User: What surface does this nanobody cover on 8-oxo-dGTP diphosphatase from Alicyclobacillus macrosporangiidus?

Target: MAYALILDEKAQSVLMVQNADNASWTLPGGAVELGETLDRAVVREVYEETGLRIHVGRLVSVHERLWESRQEHVLFFTFTAEILGGEPRIMCPEEISAVEWVSISLANEYLSYHPGGVEALLHAGCPYVDESNME

Starting nanobody: QVQLQESGGGLVQPGGSLRLSCAASGSDFGKLYFGWYRQPPGKQREWVATISTKSNTLYADSVKGRFAISRDNAKNTVYLQMNDLKPEDTAVYYCNANEGDDSSWGQGTQVTVSS

Model: It covers target strand residues Q18, A23, W25, A98 and E100, a helix bearing L106, E109 and Y110, and loop residue N22. Numbering runs sequentially along each chain, without an antibody scheme. The complexes are computed models, so every structure and binding outcome here is a prediction rather than a measurement. Each candidate is compared with the parent, the best design so far.

User: What does T50P do in the binder's CDR2?

Model: Predicted binding is reduced. Threonine grazes target Q18, W25 and Y110, proline only the latter two. Binder W47 also loses its packing against target Q18, although other CDR2 residues gain helix contacts. Proline's constrained backbone may shift the fit.

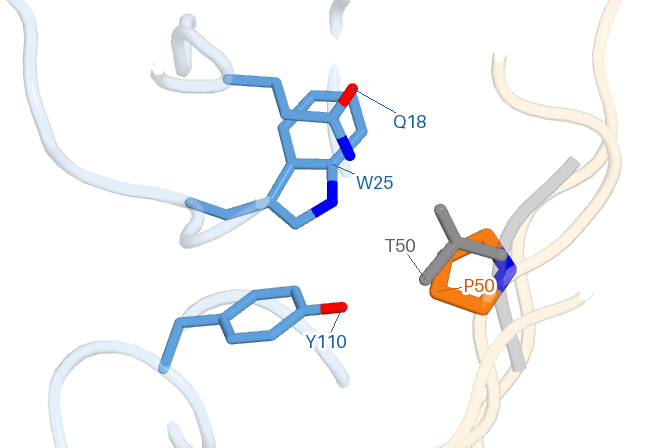
T50P is shown with the old side chain gray, the new one orange, and target Q18, W25 and Y110 blue. Each close-up shows one of several predicted models, with close polar atoms joined by dashes; only those that persist from model to model count as bonds in the text.

User: And D101E, in CDR3?

Model: Predicted binding is essentially unchanged, so the parent stays. Aspartate forms a salt bridge with target R65; the longer glutamate instead pairs with R70 and hydrogen-bonds to the backbone of N22, apparently an even trade.

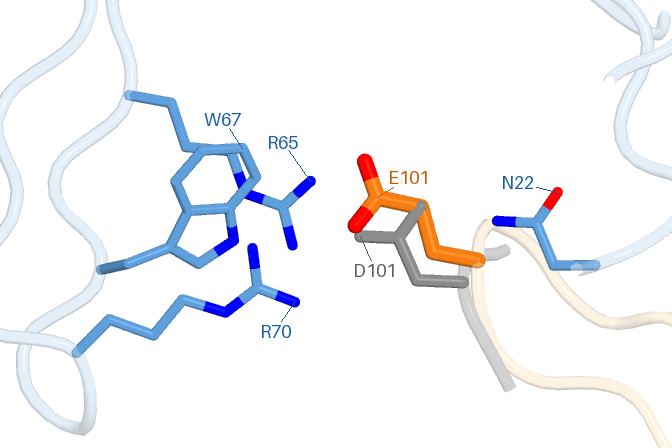
D101E appears beside target N22, R65, W67 and R70.

User: How does L58M in CDR2 fare?

Model: Predicted affinity is lower. Leucine rests against target W25 and L106. Methionine keeps both and adds V102, so the contacts alone do not explain the drop. Branched leucine may fit this hydrophobic patch better.

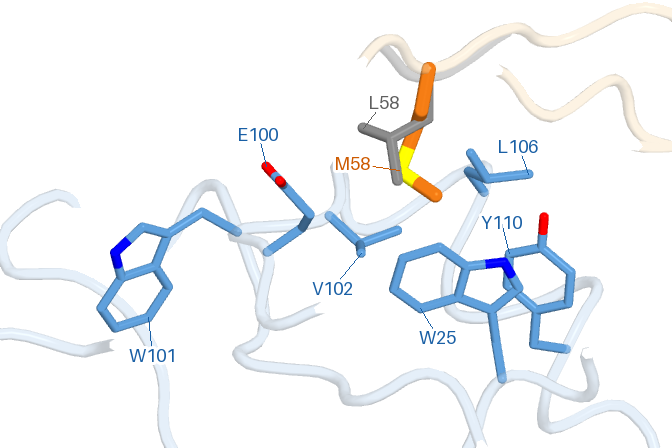
L58M is drawn with target W25, V102 and L106.

User: What about Y33E in CDR1 together with L58N?

Model: Predicted binding is much weaker, and the candidate has no reliable modelled placement. In the parent, Y33 lies against target Y110, and L58 against target W25 and L106. Polar replacements probably suit these surfaces poorly, but their effects cannot be separated.

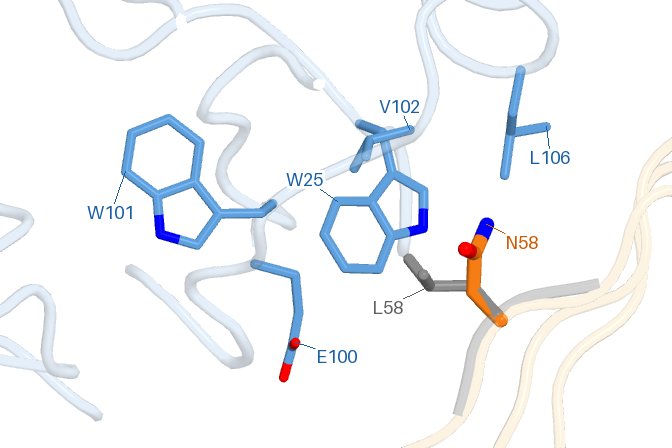
L58N is overlaid on the parent's pose near target W25 and L106.

User: And Y33I with L58F?

Model: This pair is expected to reduce affinity greatly. The binding orientation is uncertain, leaving the new contacts unknown. Both replacements are hydrophobic, which suggests that shape also matters against target Y110, against W25 and L106, or at both sites.

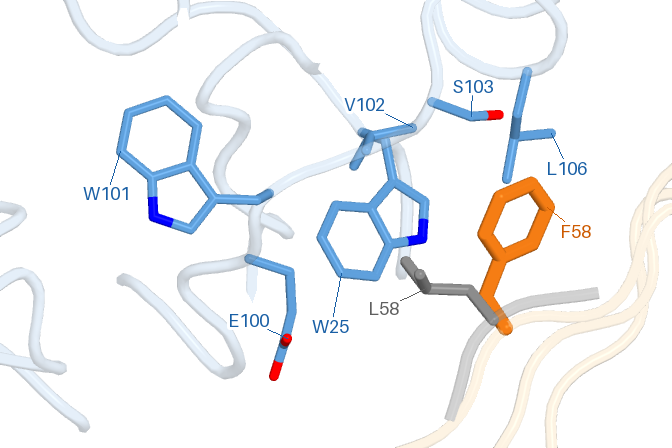
L58F is superimposed on the parent's pose beside target W25 and L106.

User: What happens with D101Q?

Model: The predicted effect is negative. Neutral glutamine gives up the salt bridge to target R65 and only brushes N22, R65 and W67. Since similarly sized glutamate is tolerated, the missing charge is the likely cause.

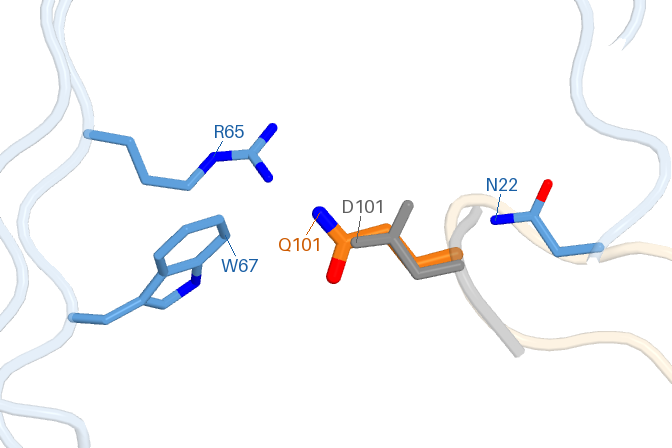
D101Q is shown among target N22, R65 and W67.

User: How about N56A in CDR2 with N96H in CDR3?

Model: Predicted affinity is far lower, with no dependable model of the complex. The parent's N56 contacts target L106 and hydrogen-bonds to E109, a bond alanine's side chain cannot make. Binder N96 skims target A23, where histidine might be too bulky. Either mutation could be responsible.

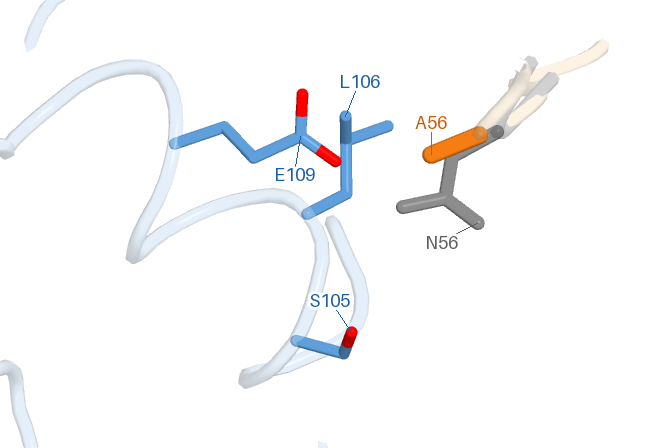
N56A appears with target S105, L106 and E109.

User: And K54N with N56L, both in CDR2?

Model: Predicted binding is weaker. Asparagine at 54 keeps lysine's packing against target E109 and adds a hydrogen bond. Leucine at 56 lies against target S105 and L106 but forfeits that position's bond to E109. Losing this bond or lysine's positive charge may outweigh the gains.

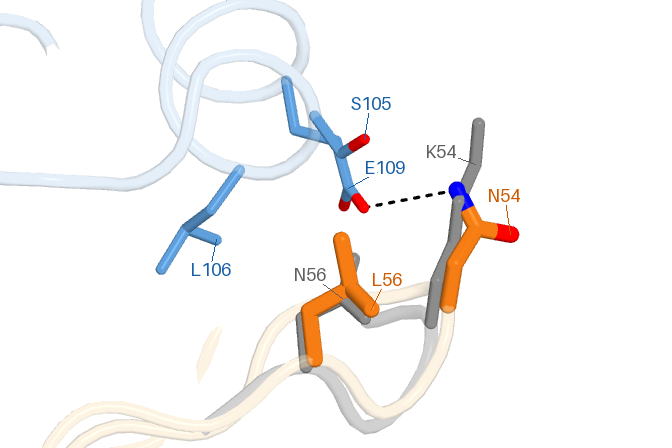
K54N and N56L are drawn beside target S105, L106 and E109.

User: What does Y33F do?

Model: Predicted binding is improved, and this candidate becomes the parent. The ring still meets target Y110 and now also E109. Removing the hydroxyl plausibly lets it settle against the helix while preserving aromatic packing.

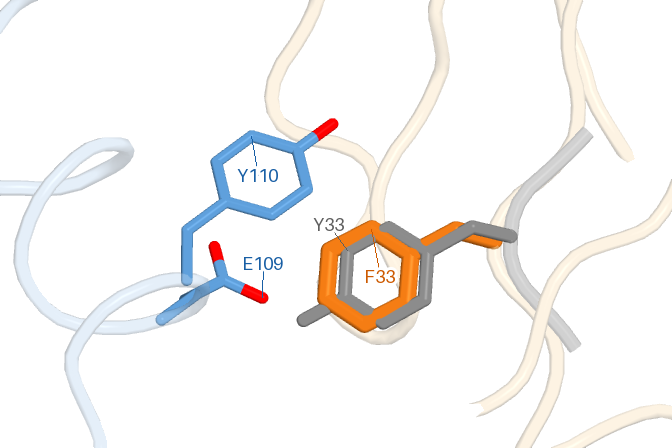
Y33F is shown with target E109 and Y110.

User: What about S103R in CDR3?

Model: It is expected to reduce affinity. Arginine retains serine's hydrogen bond to the backbone of target N22 but loses the packing there, and binder Y37 stops packing against target Q18. A small side chain seems to fit this loop better.

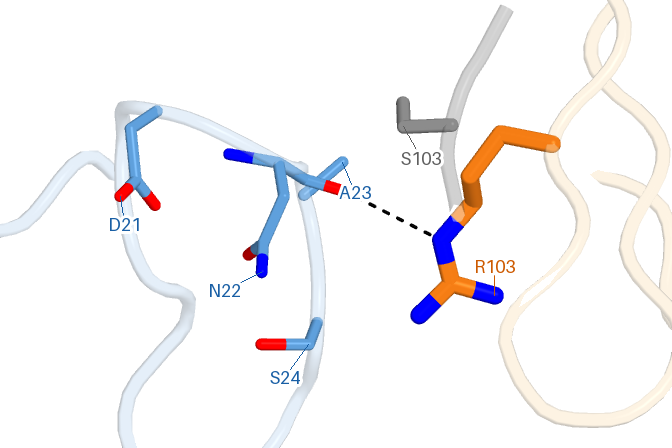
S103R appears alongside target D21, N22, A23 and S24.

User: How does D101E behave with F33 in place?

Model: Predicted affinity is about the same, and the mutation is not kept. The salt bridge to target R65 disappears, leaving glancing contact with N22, R65 and W67. Nearby negative charge may therefore matter more than a particular bridge.

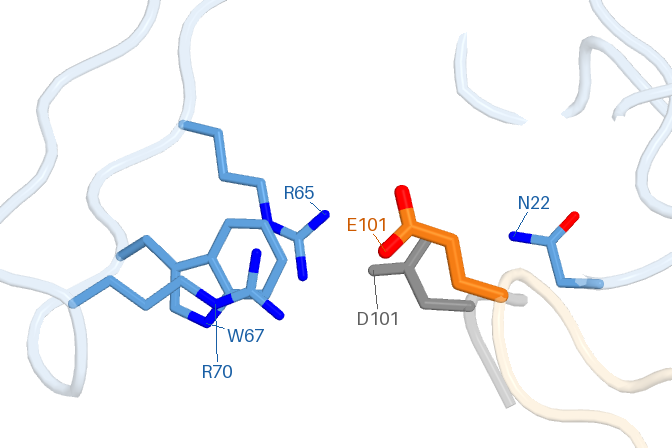
D101E is drawn near target N22, R65, W67 and R70.

User: And T53R in CDR2?

Model: Predicted binding is stronger, so R53 joins F33 in the parent. Threonine hydrogen-bonds to target E109; arginine does so through its backbone, while binder T50 gains packing against target Y110. No salt bridge appears, so the benefit may come from how the loop sits.

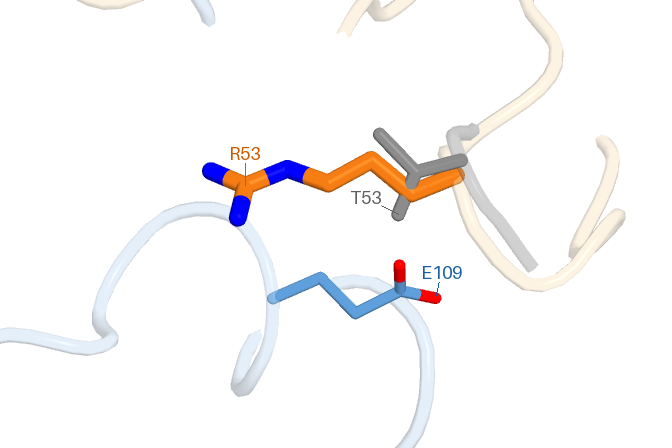
T53R is shown next to target E109.

User: What comes of R53P together with D101E?

Model: The predicted effect is positive, and both mutations are carried forward. Proline, lacking a backbone NH, loses the bond to target E109. Glutamate drops the salt bridge that this parent's D101 makes with target R70, only grazing N22, W67 and R70. However, binder N96 and W105 now press against target A23. Proline may stiffen CDR2 in a useful shape, though it is not tested alone.

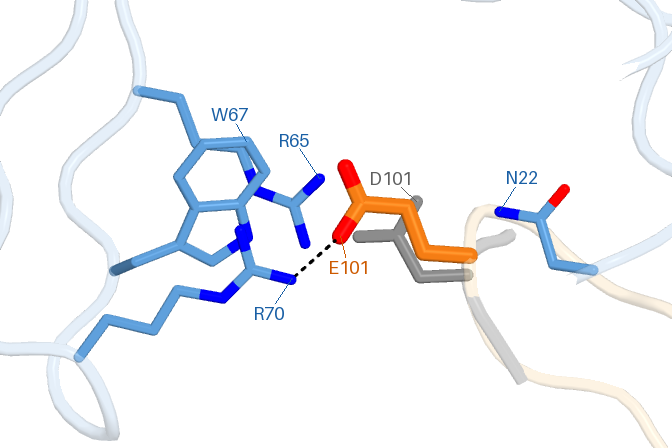
D101E appears with target N22, R65, W67 and R70.

User: How about N96M with G100L in CDR3?

Model: Predicted binding is reduced. Methionine loosens asparagine's contact with target A23, and leucine finds no stable partner where glycine skims target N22 and S24. Binder Y37, T50 and S103 also lose contacts with target A23, W25 and N22, respectively. Added bulk at either position may displace the loop.

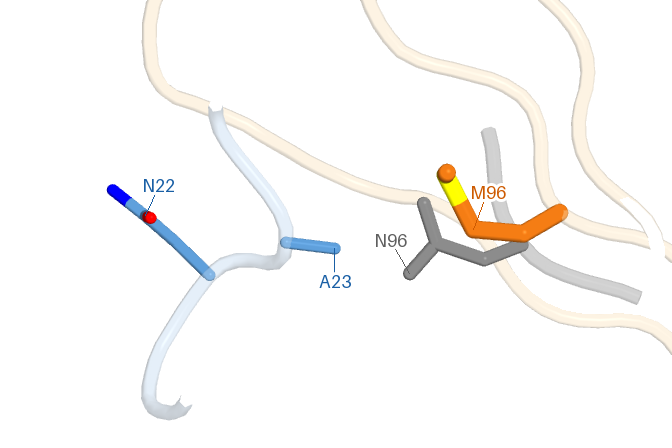
N96M is drawn beside target N22 and A23.

User: And L58Q?

Model: Predicted affinity is much lower. Glutamine hydrogen-bonds to the backbone of target W101 and still meets L106, but loses leucine's packing against W25 and E100. Binder T50 loses its bond to target W25, and binder N96 its packing against target A23, although binder S103 gains a bond to target N22. New polar bonds apparently cannot replace the hydrophobic fit.

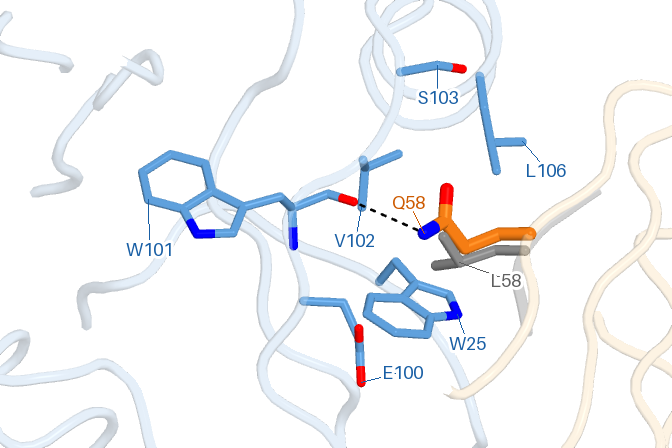
L58Q is shown among target W25, E100, W101 and L106.

User: Which design is best overall?

Model: The one carrying Y33F, T53P and D101E. Its predicted binding is much stronger than the starting nanobody's, and its interface is modelled with confidence.

Its sequence: QVQLQESGGGLVQPGGSLRLSCAASGSDFGKLFFGWYRQPPGKQREWVATISPKSNTLYADSVKGRFAISRDNAKNTVYLQMNDLKPEDTAVYYCNANEGEDSSWGQGTQVTVSS

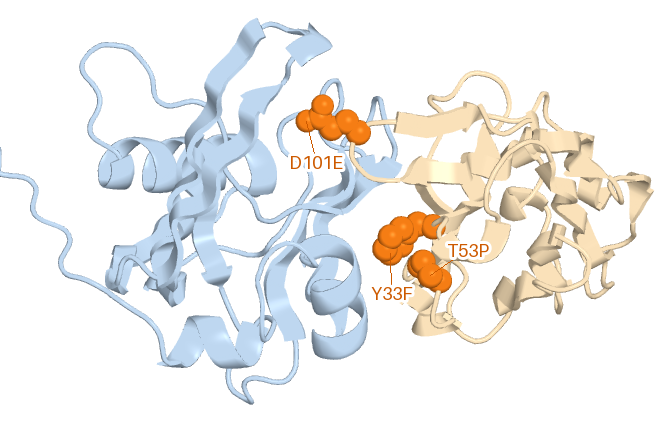
The whole complex shows the target pale blue and the binder pale orange, with the Y33F, T53P and D101E side chains as orange spheres.

User: What does this target want from a binder?

Model: The predictions favor phenylalanine at binder position 33 against target E109 and Y110, and leucine at 58 against target W25 and L106. Binder framework residues Y37 and W47, never varied here, supply aromatic packing across the strands. In CDR2, T50 hydrogen-bonds to target W25, while S52, N56 and the K54 backbone bond to target E109. Arginine is favored over threonine at binder 53, and proline more so when paired with E101.

In CDR3, the models prefer an acidic residue at 101 and compact residues facing target N22 and A23. They argue against proline at binder 50, methionine or polar residues at 58, and added bulk at 103 or at 96 and 100 together.